The starting design is a helical minibinder of 79 residues, directed at a protein disulfide-isomerase from Eimeriidae, possibly a single domain of the enzyme.

Target sequence: MKIPAPPAPVAVSQPAPTTNDGPVKVVVGDTFKSQVLDSGKDVLLLVYAPWCGHCKKLEPTYEEFAKLVAESKSANEALVVAKMDGSANRLPDEKYKVTGFPTVWFFKKGSDTPIEFMGERTANGLASFVQQHSSVSGRLFSP

Starting binder: SKEEEREFFREIIFMFYQLAELSGNTEPLKEFEELYEKRDKKGSEKLLKKYLKKQDYDAELFMKTHREFLRRILRAEAQ

This is the structural model for those sequences.
Amino acid sequence: MKIPAPPAPVAVSQPAPTTNDGPVKVVVGDTFKSQVLDSGKDVLLLVYAPWCGHCKKLEPTYEEFAKLVAESKSANEALVVAKMDGSANRLPDEKYKVTGFPTVWFFKKGSDTPIEFMGERTANGLASFVQQHSSVSGRLFSP
Amino acid sequence: SKEEEREFFREIIFMFYQLAELSGNTEPLKEFEELYEKRDKKGSEKLLKKYLKKQDYDAELFMKTHREFLRRILRAEAQ
């Protein structure tokens, strides 16, 4: 191809946020290991891109789910709900390379291998998925 | 200017490669090759926006974000 090759793939991170108090925690490349892999909890991670129309459509549902988690003591103690801009952060391990946006990954506590959410994009669909894969045995959400 | 043209093509080349990676489709790169050889800025931008819209991507924000991403990549390589 006569077009110059792109730069070599390297790990790239946005600056970490100075505050991270919302129901959806912001993850960047530099904090992925600590906030996701070594968090001490299960983690639901939305990998999104700000320019992606499907991501914009999912955003209110994801926020709704995160609020349900924050309001439930059982869920809040067991699960971190997080998001990362996949177009502005590049992780070094190939298994975390996404081929589309949005991608929703569940990381069970202590695992470095995500389970991809393929269910209905509703708060109930996310709740069922999290409950199915949860590292804790108890009910996370009220019936 | 020549500097502006070099910067434009460096950036848009990166964007075409990112689009190919995200879509699994190399056709945009193939169509771009002829426009690059001619240094056709307007045609190149039009082609990129066409494919971005097919993917339901906001073209202006895609381009802004990838410009910033390229800067971060280049800075990281220098270290």

The binder's helices 1 and 2 lie against the target's proline-rich N-terminal stretch, around I3 to P6. A binder loop and the start of helix 4 surround target W51, and the rest of that helix runs past target S87, R90, V12 and P7.

All structures and outcomes here are computed, and none comes from a binding measurement. Each variant mutates the binder and is compared with the incumbent, the best design up to that point.

## Positions 29 and 73

What follows from L to M at position 29, which grazes target I3, and I to V at position 73, which rests on target P7 and V12?

The pair is predicted to be advantageous and becomes the incumbent. M29 settles against I3, V73 keeps the old contacts, and binder Y17 and T65 gain others. Flexible methionine may reach I3 more easily, though either mutation could be responsible.

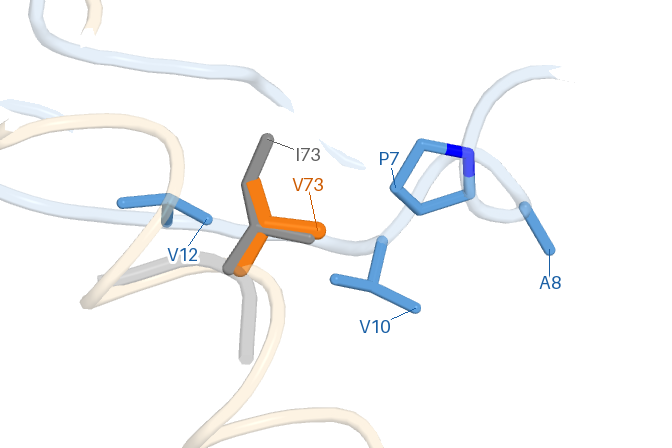
I to V at position 73 beside target P7, V10 and V12, with the old side chain gray, the new one orange and target residues blue. In every panel, a dashed line is a polar contact in that particular model; the text counts only contacts that most of the models share.

## Positions 58 and 77

Binder D58 touches target W51 and shares a backbone hydrogen bond with it, while E77 hydrogen-bonds to the backbone of target A8. How do D to P at position 58 and E to N at position 77 fare?

They score far below the incumbent, and the binder cannot be placed reliably. Proline has no backbone NH and may disrupt the loop's pairing with W51, but shortening E77 could also contribute.

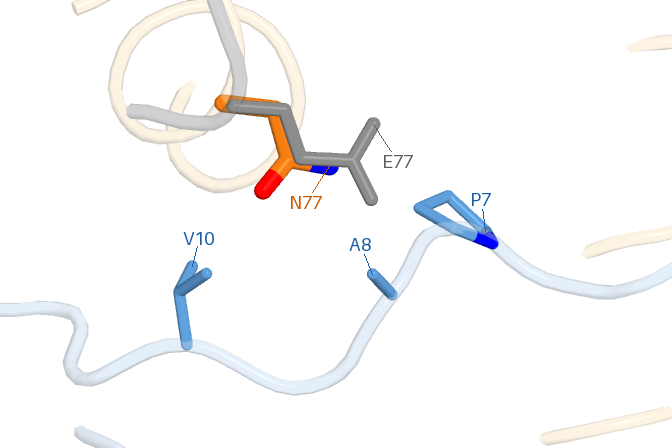
E to N at position 77, near target P7, A8 and V10.

## Position 65

What does T to F at position 65 do, where threonine touches target W51 and S87?

The mutation is predicted to be damaging. F65 meets P50 and W51 but leaves S87, and binder L61 loses P50. The ring probably crowds its neighbour.

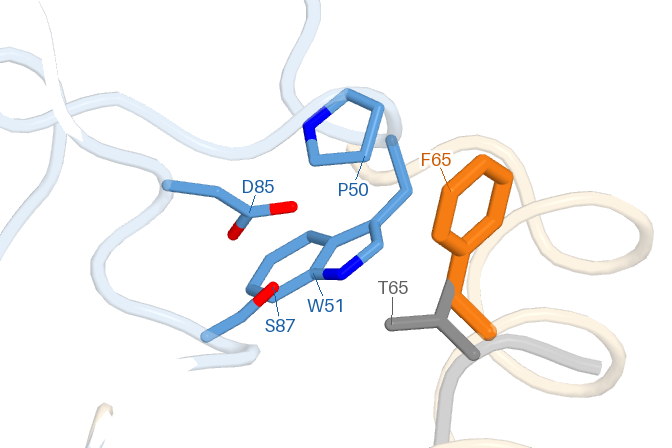
T to F at position 65, with target P50, W51 and S87.

## Positions 14 and 61

Binder F14 lies against target P7, and L61 against target P50 and W51. What comes of F to I at position 14 with L to M at position 61?

This variant falls far below the incumbent. Both new residues keep the same partners, although binder E77 loses its bond to A8. The contacts do not explain so large a drop.

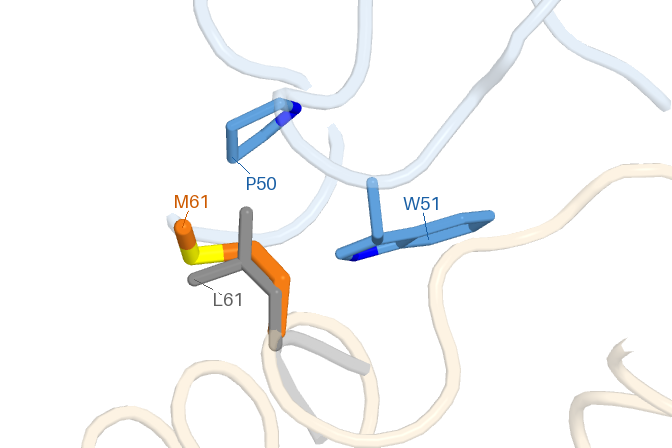
L to M at position 61, beside target P50 and W51.

## Position 62

How does the design respond to F to L at position 62, another residue against target W51?

The change is predicted to be severely damaging, leaving no dependable binding arrangement. Leucine is still hydrophobic, so the broad aromatic face of phenylalanine is likely what suits the tryptophan.

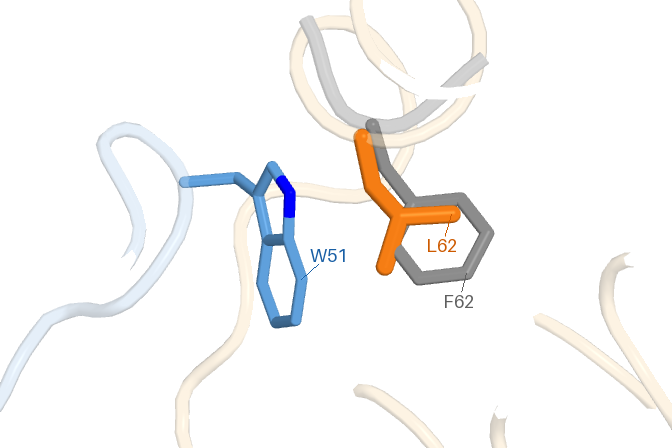
F to L at position 62, next to target W51.

## Positions 69 and 77

Binder F69 spans target V12, A88 and R90, and E77 bonds to the target's A8 backbone. What about F to N at position 69 and E to I at position 77?

Together they score far below the incumbent. N69 hydrogen-bonds to the backbone of target S87, and I77 only brushes P7, A8 and V10. Losing the ring's coverage, the bond to A8, or both may be the cause.

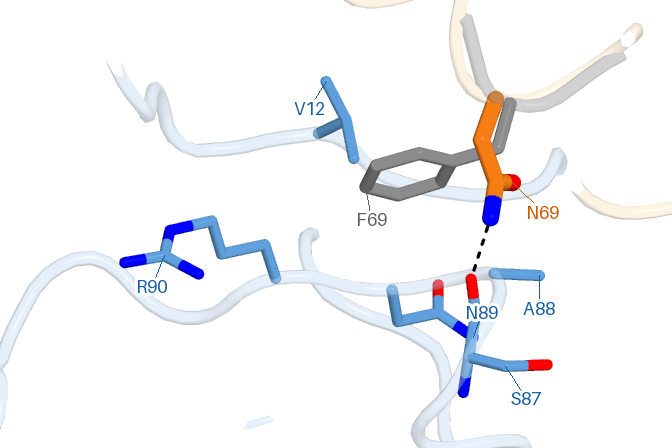
F to N at position 69, among target V12, S87, A88 and R90.

## Position 39

What is the effect of R to F at position 39, a loop site with no lasting target contact?

It is predicted to be damaging, even though F39 reaches target M1. Touching a probably mobile chain end may not repay replacing a charged side chain with a greasy one.

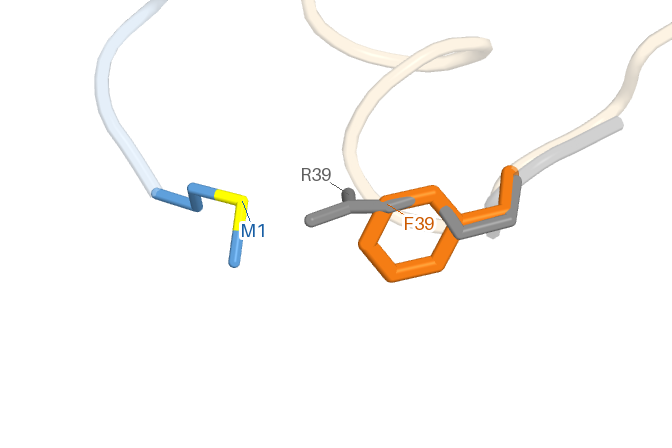
R to F at position 39, near target M1.

## Positions 61 and 72

Binder L61 covers target P50 and W51, and R72 lies along target V12 and Q14. Where do L to Q at position 61 and R to A at position 72 lead?

The variant scores far below the incumbent. Q61 retains only W51, and A72 scarcely reaches V12. Both plausibly give up nonpolar contact, since even arginine offers a hydrocarbon stem.

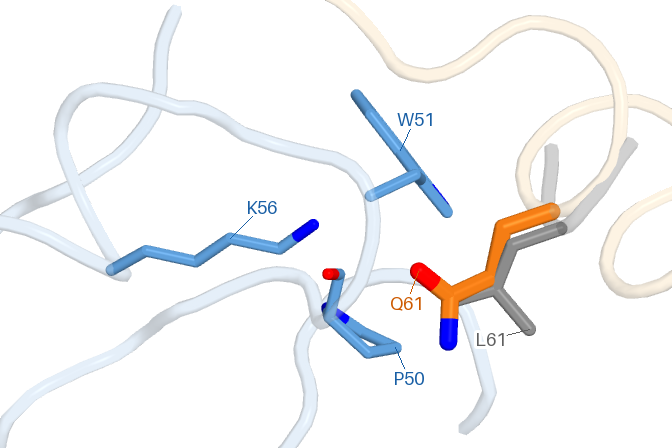
L to Q at position 61, with target P50, W51 and K56.

## Positions 17 and 61

Binder Y17 touches target I3, A5 and P6 and hydrogen-bonds to the P4 backbone, while L61 meets target P50 and W51. What happens with Y to L at position 17 and L to F at position 61?

The combination is predicted to be damaging. F61 keeps its partners, but L17 holds only P6, and binder M29 leaves I3. A looser hold on the N-terminal stretch is a likely cause, though F61 may share the blame.

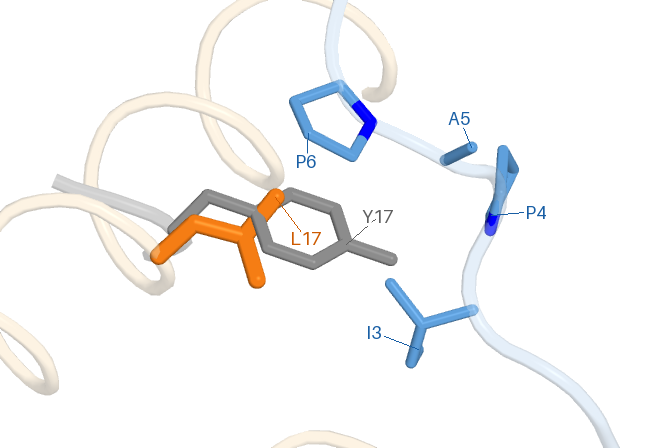
Y to L at position 17, along target I3, P4, A5 and P6.

## Position 22

How does L to W at position 22 fare, where leucine touches target W51 and F101?

It scores above the incumbent and takes its place. W22 keeps both aromatic partners and adds target S87 and V98. The larger ring seems to fill this hollow better, outweighing the loss of binder E77's bond to A8.

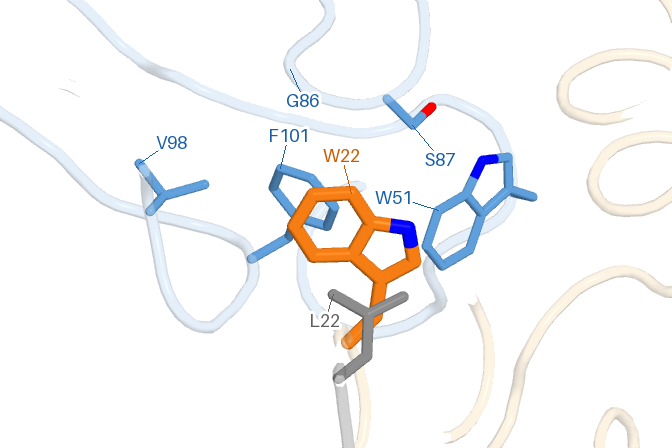
L to W at position 22, among target W51, S87, V98 and F101.

## Positions 33 and 73

Binder E33 lies against target I3, and V73 now against target P7 and V10. What results from E to R at position 33 and V to E at position 73?

The pair is predicted to be strongly damaging. E73 gains a hydrogen bond to the V10 backbone and a salt bridge with target R90 but leaves P7, while R33 hardly meets I3. The new polar contacts may not cover the cost of putting a charge on a nonpolar patch.

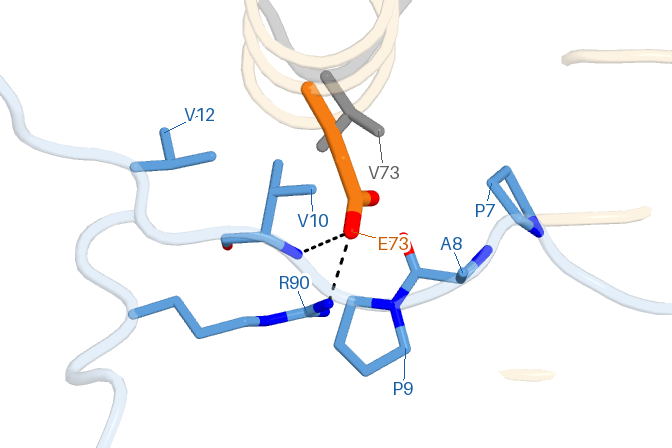
V to E at position 73, with target P7, V10, V12 and R90.

## Positions 56 and 66

Binder D56 pairs backbone to backbone with target G53, and H66 touches target W51. What do D to E at position 56 and H to Q at position 66 bring?

They are predicted to be advantageous, and both pass into the new incumbent. E56 keeps the G53 bond and adds a salt bridge with target K57, presumably through its longer reach. Q66 hydrogen-bonds to the target's S87 backbone. Elsewhere, binder L74 meets P7 and E77 regains A8, so the credit cannot be assigned to one mutation.

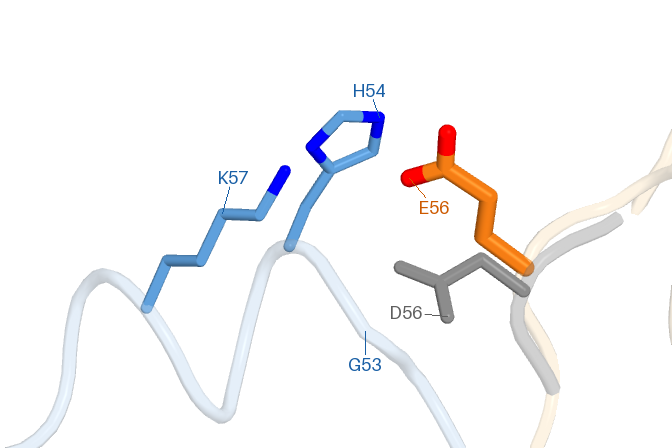
D to E at position 56, beside target G53, H54 and K57.

## Position 69

What does F to K at position 69 do on its own, replacing the ring against target V12, A88 and R90?

It scores below the incumbent. K69 turns to target S87 and bonds to its backbone, while binder Q66 loses its own bond there. Lysine probably cannot cover the patch that the flat ring did.

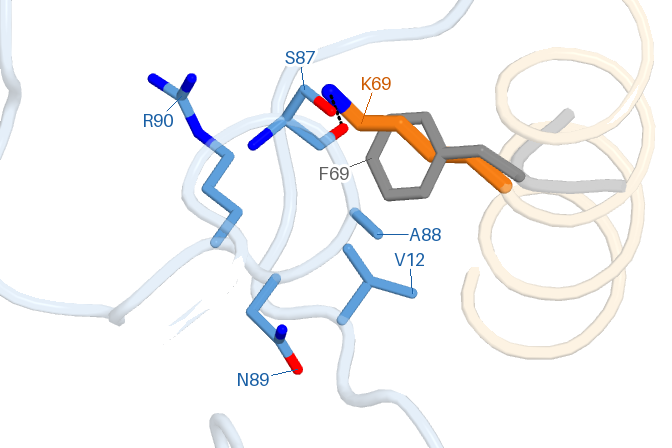
F to K at position 69, with target V12, S87, A88 and R90.

## Positions 69 and 74

Binder F69 covers target V12, A88 and R90, and L74 touches target P7. How about F to Y at position 69 with L to V at position 74?

These mutations are predicted to be tolerated, scoring about level with the incumbent, which stays. Y69 keeps V12 and A88, and V74 drops out of contact. Retaining an aromatic ring appears to preserve what matters at 69.

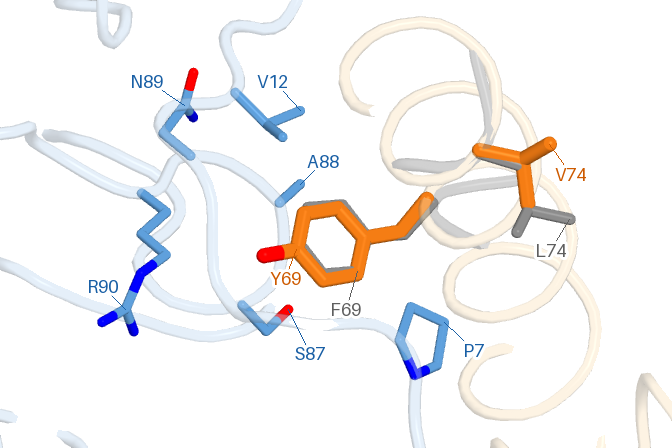
F to Y at position 69 and L to V at position 74, with target P7, V12, A88 and R90.

## Positions 58 and 76

Binder D58 has its backbone bond and contact with target W51, whereas A76 just skims target V10 to V12. What follows D to E at position 58 and A to D at position 76?

The variant lands far below the incumbent, with no trustworthy placement on the target. The loop may need aspartate's compact shape, or D76 may bring charge too near the target's valines.

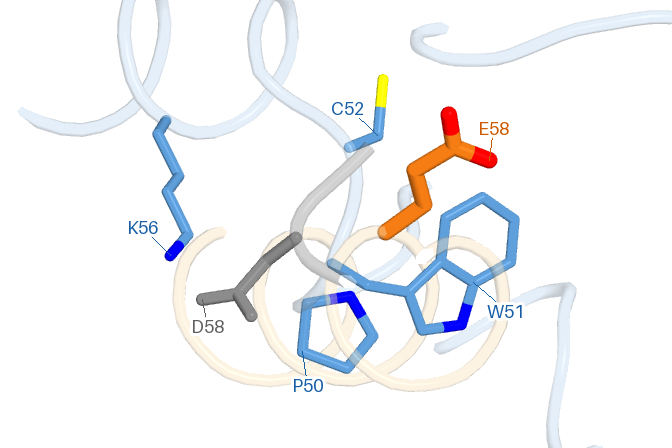
D to E at position 58, with the variant laid onto the earlier design's pose near target P50, W51 and C52.

## Positions 17 and 56

Binder Y17 lines target I3 to P6, and E56 bonds to target G53 and K57. What is the result of Y to L at position 17 with E to K at position 56?

It is predicted to be severely damaging. L17 has no stable partner, and K56 merely grazes target V10, suggesting that the binder has shifted. Repulsion from K57 may compound the loss of the tyrosine.

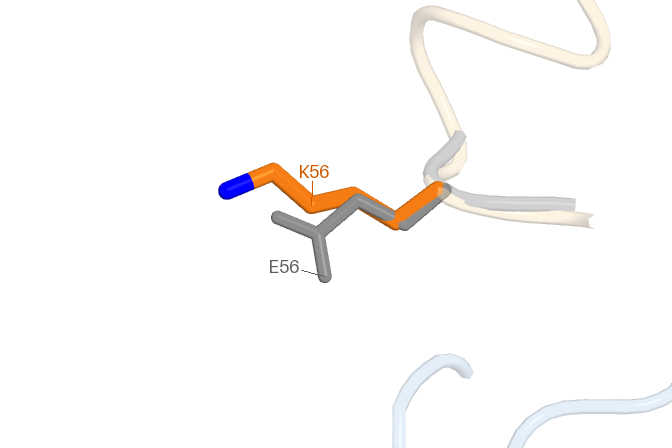
E to K at position 56, with the old binder laid onto the new pose and no target residue close enough to draw.

## Positions 69 and 70

With binder F69 against target V12, A88 and R90, and L70 lightly touching target P7, how do F to E at position 69 and L to M at position 70 fare?

They score below the incumbent. E69 makes only glancing contacts, M70 makes no steady one, and binder Q66 loses its S87 bond. A new salt bridge from binder E21 to R90 does not compensate. Loss of the ring is again a plausible cause.

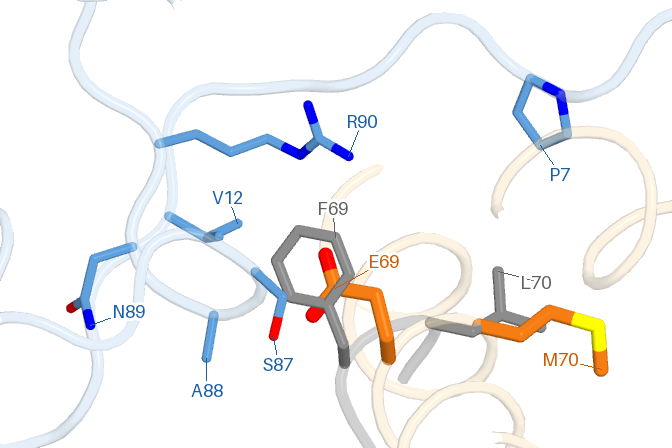
F to E at position 69 and L to M at position 70, with target P7, V12, S87, A88 and R90.

## Positions 33 and 74

What comes of E to Q at position 33, which touches target I3, and L to F at position 74, which touches target P7?

The pair is predicted to be damaging. Q33 keeps I3 and bonds to the backbone of target M1, but F74 makes little contact with P7. Binder V73 also loses P7 and E77 loses A8, so the bulky ring may be pushing this end of the helix away.

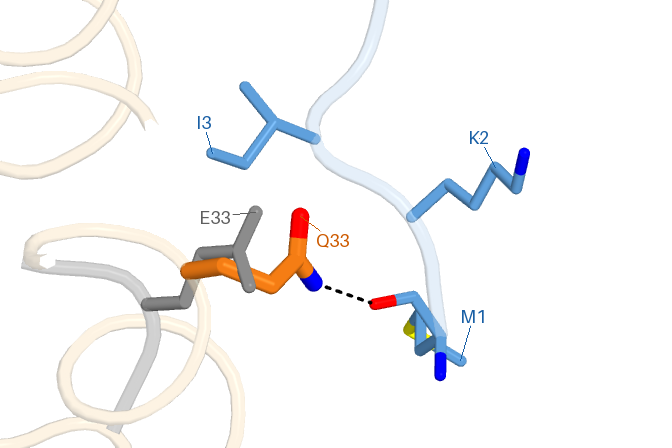
E to Q at position 33, beside target M1, K2 and I3.

## What the target asks of a binder

The best design overall carries L to W at position 22, L to M at 29, D to E at 56, H to Q at 66 and I to V at 73. It scores far above the starting design, and its interface is predicted with confidence.

Final binder: SKEEEREFFREIIFMFYQLAEWSGNTEPMKEFEELYEKRDKKGSEKLLKKYLKKQEYDAELFMKTQREFLRRVLRAEAQ

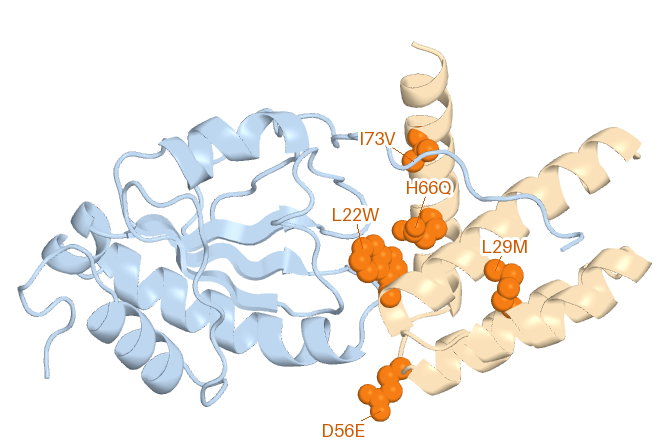
The whole final complex, with the target pale blue, the binder pale orange and the side chains that differ from the start as orange spheres.

Around target W51, the predictions favor aromatic side chains at binder positions 22 and 62, the clearest evidence coming from single mutations. Y57 and L61 complete this cluster. The favored loop keeps D58 and E56 paired with the target backbone, with the acid at 56 facing target K57.

Along the target's N-terminal stretch, they favor tyrosine at binder position 17, supported by I13, F14, M29, F32 and Y36. On helix 4, they favor an aromatic ring at 69, a compact hydrophobic residue at 73, and hydrogen-bonding side chains at 66 and 77. Much of this rests on paired mutations and is less certain.

The predictions argue against phenylalanine at 39 or 65, a positive charge at 56, altering D58, and trading the nonpolar contacts at 69 or 73 for polar ones, even when a new hydrogen bond or salt bridge forms.